Minibinder variants against the K-box domain of MADS-box transcription factor 26

The target was the K-box domain of MADS-box transcription factor 26 from Oryza sativa subsp. indica.

Target sequence: RMDPKQEAMVLKQEINLLQKGLRYIYGNRANEHMTVEELNALERYLEIWMYNIRSAKMQIMIQEIQALKSKEGMLKAANEILQEKIVEQNGL

Starting binder sequence: NLTPEQREAIDAVRETDDEVKEMLDEVMEENNDIEGLEKVLNILEGLGDIGLDVVRKARAADLA

This is the structural model for those sequences.
Amino acid sequence: RMDPKQEAMVLKQEINLLQKGLRYIYGNRANEHMTVEELNALERYLEIWMYNIRSAKMQIMIQEIQALKSKEGMLKAANEILQEKIVEQNGL
Amino acid sequence: NLTPEQREAIDAVRETDDEVKEMLDEVMEENNDIEGLEKVLNILEGLGDIGLDVVRKARAADLA
């Protein structure tokens, strides 16, 4: 299991490859500087990078769902307390 | 809140293109939380999609 520092190093390496690929794709360096083998390697790195991005987005959505469940639990507890107070005021 | 490692990764992407840098700077200035991270990830996903499309088309042209 990687520690946070090792995770940051891996992410930085992936971003450096993406930076080079984006300069290739959008900059003054057209396809004329890359072989089919280099294009295949870049595609594989981009696919892995996209998987990691989508995994991070899914983790964010899971965190949001857990926060909403926690809020729901707190509201249910508050409602139970208020119901108990109503029963007490009605003479039981 | 963003971890230091997530901020470093975002900073590296900001150095890729002046337009991306400006967009990420604006997002991080306005949102330093999970919404900011979502916006950054959406931007990065869009760039990745464009990159994959360009690479795949370039390879197909070489094979044709």

All structures and effects described here came from computational prediction, not from measurement.

1. D49H replaced an aspartate in helix 2 of the starting binder, which had no reliable placement on the target. Computed binding went up, and this became the best design so far. The binder now docked with H49 against target M50, perhaps because a ring suited that methionine better than a carboxylate did.

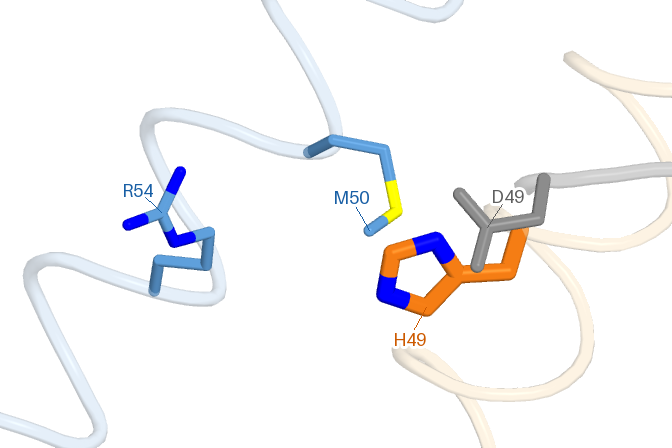
D49H beside target M50 and R54, with the old side chain gray, the new one orange and target residues blue. Here and below, any dashes link polar atoms that lie close in one sampled model; the description keeps to bonds found in a majority of the models.

2. R59K changed a helix 2 arginine that hydrogen-bonded to target N40 and formed a salt bridge with target E43. The replacement was predicted to be neutral and was not kept. Lysine made both interactions and also touched target L39, suggesting that either positive side chain could serve.

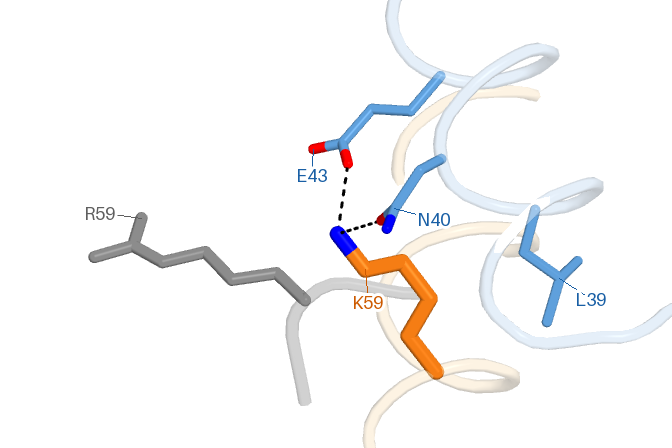
R59K near target L39, N40 and E43, with the old binder overlaid on the new pose.

3. G51L added a side chain where a helix 2 glycine only grazed target L46. The variant ranked about level with the best design so far, so glycine stayed. Leucine rested against target L46, and the binder shifted to reach target Y26 and E32, but these extra contacts brought no evident advantage.

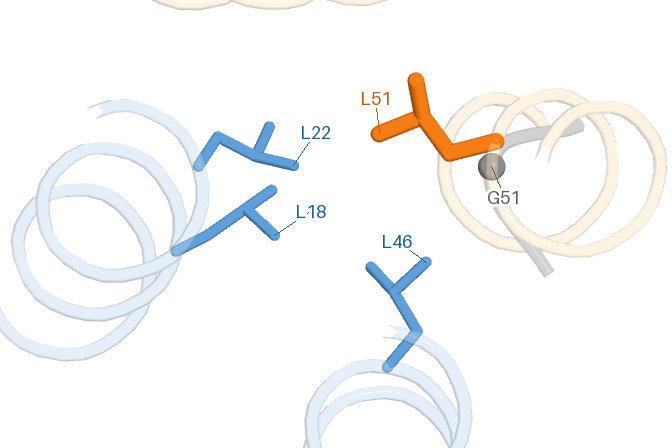
G51L with target L18, L22 and L46.

4. L41Y replaced a helix 2 leucine lying against target A56 and K57. The calculation disfavored it. The binder could no longer be placed reliably, possibly because the aromatic ring did not fit the space that leucine had filled.

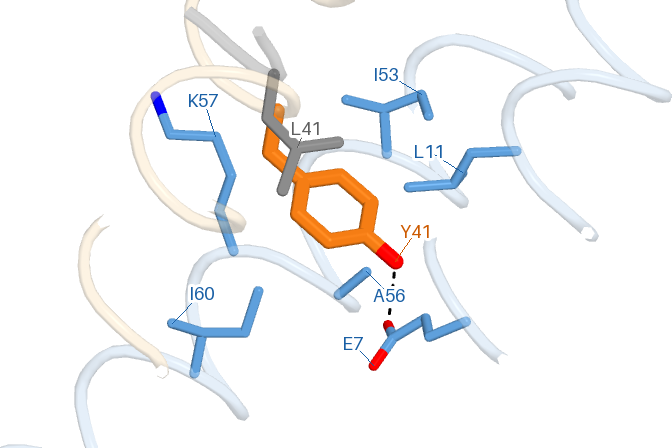
L41Y among target residues including I53, A56, K57 and I60.

5. L52R put a charge in helix 2 where leucine touched target E43, L46 and E47. Computed binding went down, and no dependable pose remained. Despite the nearby glutamates, the position probably needed nonpolar contact with target L46.

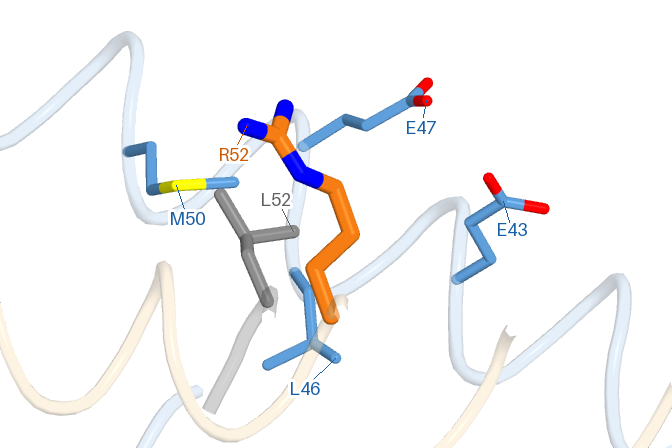
L52R facing target E43, L46, E47 and M50.

6. L52M exchanged the same leucine, beside target E43, L46 and E47, for methionine. Computed binding held about steady, and leucine was retained. Methionine still touched target E43 and L46, consistent with a nonpolar preference. The pose shifted, adding contacts with target Q59 and Q63 that may have offset losses such as the salt bridges of binder R56.

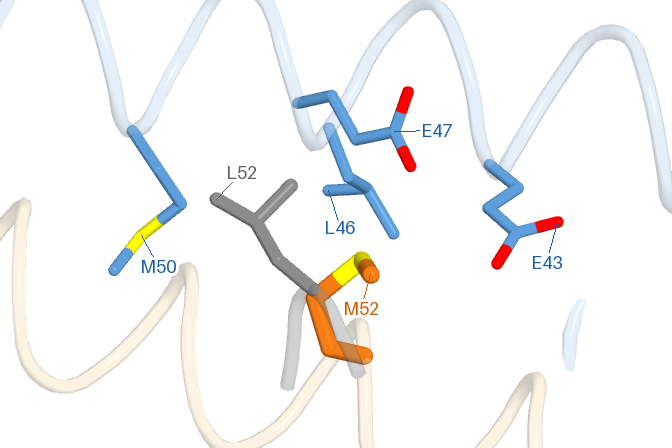
L52M facing target E43, L46, E47 and M50.

7. M28E altered a helix 1 methionine that had no consistent contact with the target. The variant ranked lower, and its docking was uncertain. The contacts did not explain this result.

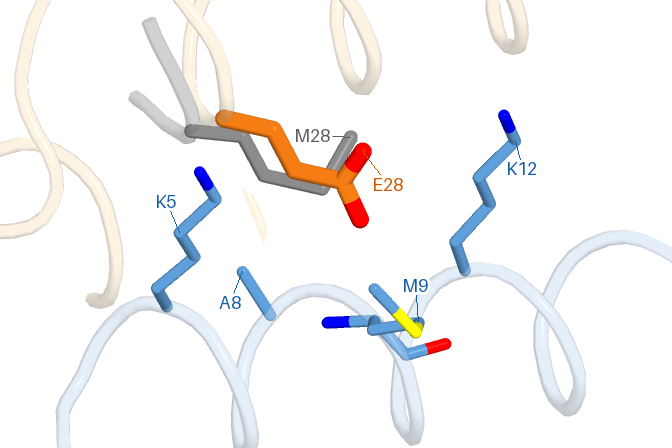
M28E near target K5, A8, M9 and K12.

8. N42G removed a helix 2 side chain that hydrogen-bonded to target K57. This step was predicted to be deleterious and left the pose unresolved. Both the missing bond and glycine's tendency to loosen helices could have contributed.

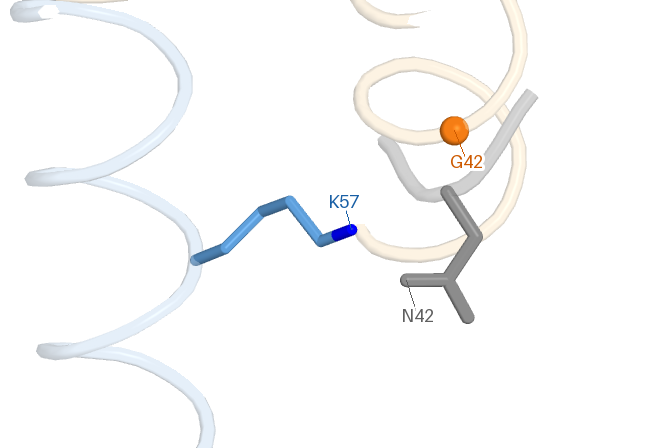
N42G beside target K57.

9. L24N/L44V/L52T replaced three binder leucines. L24 in helix 1 had no regular partner, while in helix 2, L44 touched target W49 and I53 and L52 touched target E43, L46 and E47. Computed binding went down sharply, with no reliable complex. Shorter or more polar side chains probably eroded the nonpolar face, though no single replacement could be blamed.

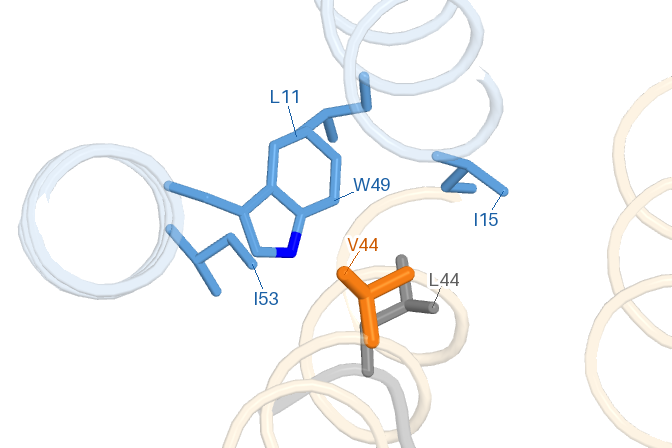
L44V with target L11, I15, W49 and I53.

10. D25E/V40G/G51L changed binder D25 in helix 1 and V40 in helix 2, neither in lasting contact with the target, along with the glycine that grazed target L46. The combination was disfavored by the calculation and lacked a clear pose. Since G51L alone had been neutral, the loss likely involved the other replacements, perhaps through a helix weakened by the new glycine.

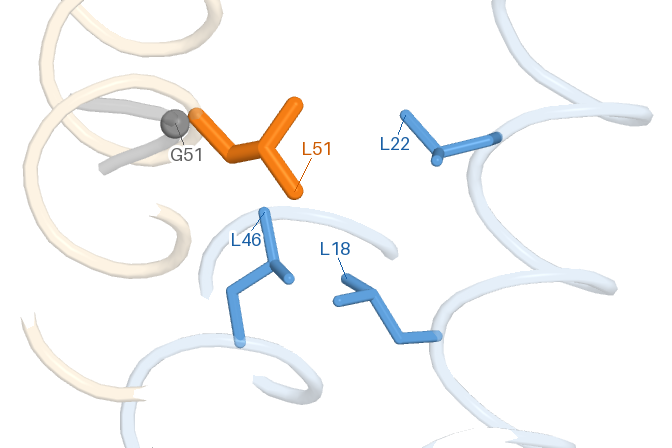
G51L near target L18, L22 and L46.

11. A58M enlarged a helix 2 alanine that sat against target L39. It ranked lower than the best design so far. The binder's placement became doubtful, suggesting too little room for a long side chain.

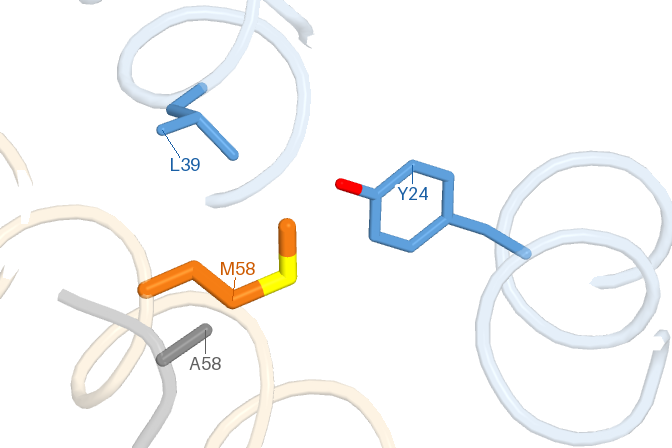
A58M beside target Y24 and L39.

12. V13Q/L41W/R56Y spanned both binder helices. V13 had no stable target contact, L41 lay against target A56 and K57, and R56 formed salt bridges with target E43 and E47. The set was predicted to be strongly deleterious, and no convincing pose emerged. Crowding by tryptophan and lost charge pairing were plausible causes that this step could not separate.

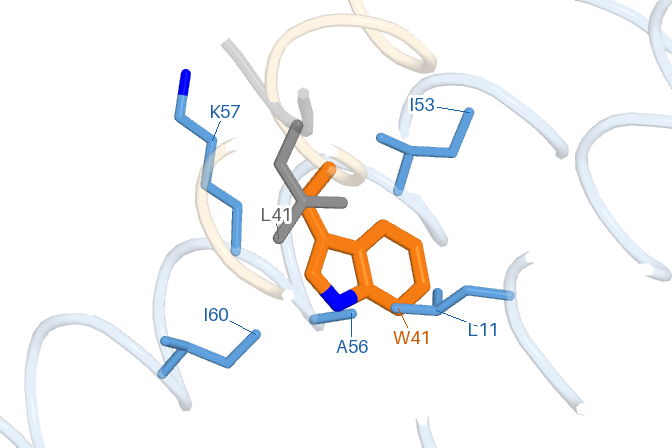
L41W among target L11, I53, A56, K57 and I60.

13. N31E/L41Y/R59Y changed a loop asparagine with no regular target partner, the leucine against target A56 and K57, and the arginine bonded to target N40 and E43. The variant ranked far lower and did not dock reliably. L41Y had been deleterious alone, and losing the positive charge at binder position 59 may have deepened the drop.

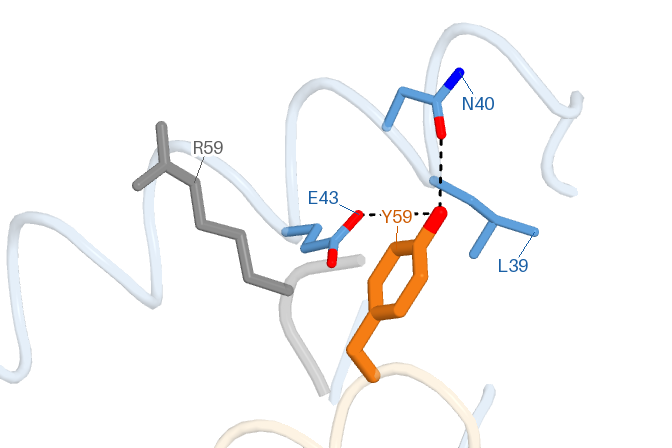
R59Y near target L39, N40 and E43, with the old binder overlaid on the new pose.

14. L41I swapped the leucine against target A56 and K57 for its isomer. Computed binding went down, and the pose became uncertain. Isoleucine branches closer to the backbone, so this result and that of L41Y suggested a need for leucine's particular shape.

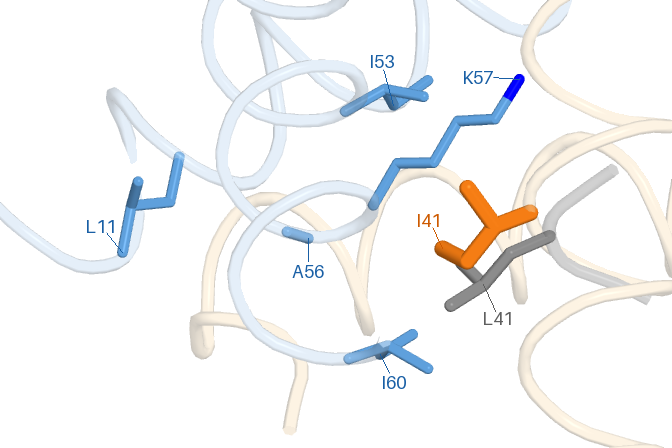
L41I among target L11, I53, A56, K57 and I60.

15. L44Y placed tyrosine in helix 2 where leucine met target W49 and I53. The calculation disfavored the replacement and gave no settled pose. A larger ring with a polar hydroxyl probably fitted poorly against this nonpolar patch.

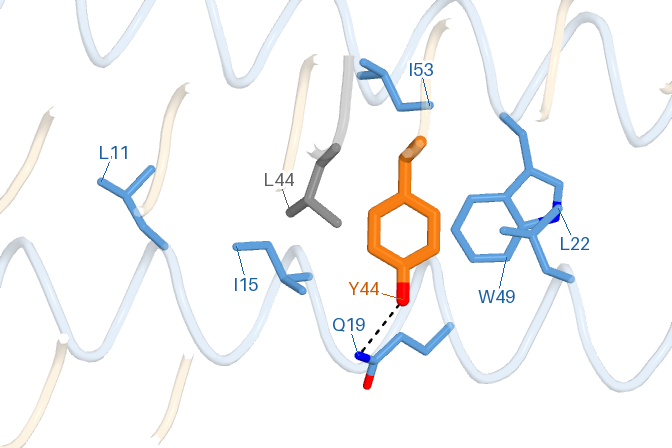
L44Y with target residues including L11, I15, W49 and I53.

16. R14I replaced a helix 1 arginine that made no persistent target contact. It was predicted to be beneficial and was carried forward. I14 lay against target L22, R23 and Y26, and its backbone hydrogen-bonded to target Q19. The pose shifted, bringing binder E15, T16 and V27 to target R23, Q19 and A8, respectively. A compact nonpolar residue likely let helix 1 settle where arginine would have faced the like charge of target R23.

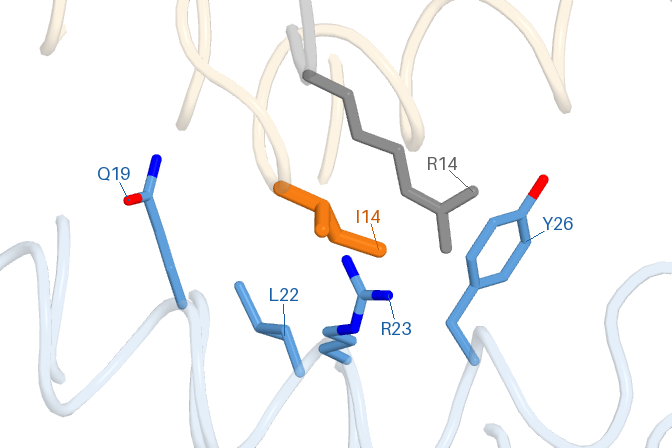
R14I near target Q19, L22, R23 and Y26, with the old binder overlaid on the new pose.

17. L2F/D17L/H49D changed a leucine in the N-terminal loop that touched target Y26, a helix 1 aspartate without a steady partner, and the histidine that by now only brushed target M50. The variant ranked higher and became the best design so far. F2 met target M34 and L39, L17 lay against target I15, L18 and Q19, and the restored D49 formed a salt bridge with target R54. Nearby contacts rearranged, with binder R7 reaching target Y26 and binder D18 taking over from T16 at target Q19. Added nonpolar contact may have helped, and aspartate may have suited position 49 once the pose had shifted, but none of these effects was isolated.

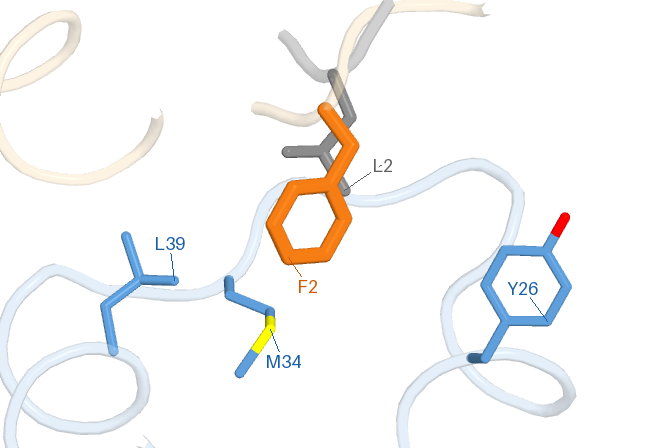
L2F with target Y26, M34 and L39.

18. D11F replaced a helix 1 aspartate that touched and hydrogen-bonded to target Y26. Computed binding went up slightly, and the replacement was kept. F11 rested against the tyrosine, while binder F2 traded target L39 for I25. Contact between the rings may have just outweighed the lost hydrogen bond.

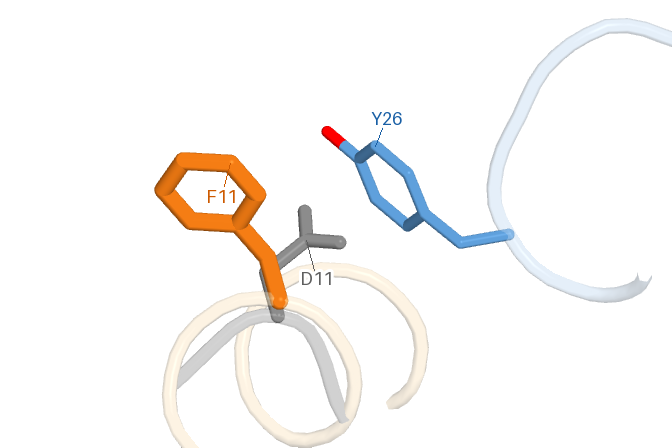
D11F beside target Y26.

19. R59K was tried in this newer background, where the arginine touched target L39 and bonded to target N40 and E43. The calculation showed no clear preference, so arginine stayed. Lysine preserved these interactions, again suggesting that the two were interchangeable here.

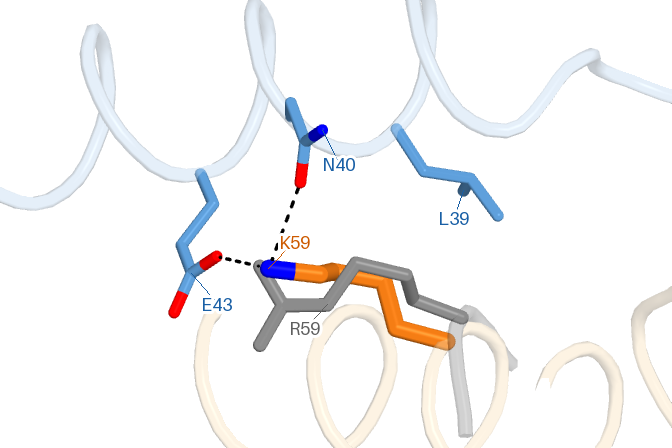
R59K near target L39, N40 and E43.

The best design overall came from step 18 and ranked far higher than the start, with a confidently predicted interface. It carried L2F/D11F/R14I/D17L, position 49 having returned to aspartate.

Final binder sequence: NFTPEQREAIFAVIETLDEVKEMLDEVMEENNDIEGLEKVLNILEGLGDIGLDVVRKARAADLA

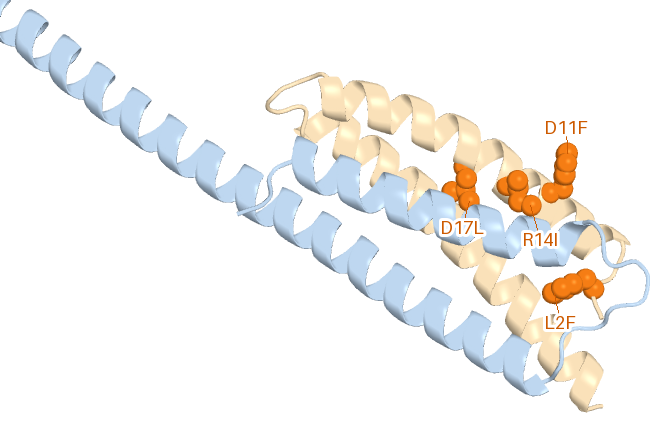
The whole final complex, with the target pale blue, the binder pale orange and side chains that differ from the start as orange spheres.

The predictions favored a binder that presented nonpolar side chains from both helices. On helix 1, this meant isoleucine at 14 against target L22, R23 and Y26 and, by a slight margin, phenylalanine at 11 against target Y26. Leucine at 17 and phenylalanine at loop position 2 were favored as part of a combination. On helix 2, the preferred residues were leucine at 41 and 44 against the target surface from W49 to K57, leucine or methionine at 52 against target L46, and a small alanine at 58.

Around these, the favored design matched the target's polar groups: binder N42, E45 and D49 faced target R54 or K57, while binder R56 and arginine or lysine at 59 faced the acidic patch around target E43. The predictions argued against tyrosine at binder positions 41 and 44, isoleucine at 41, arginine at 14 or 52, methionine at 58, glutamate at 28 and glycine at 42.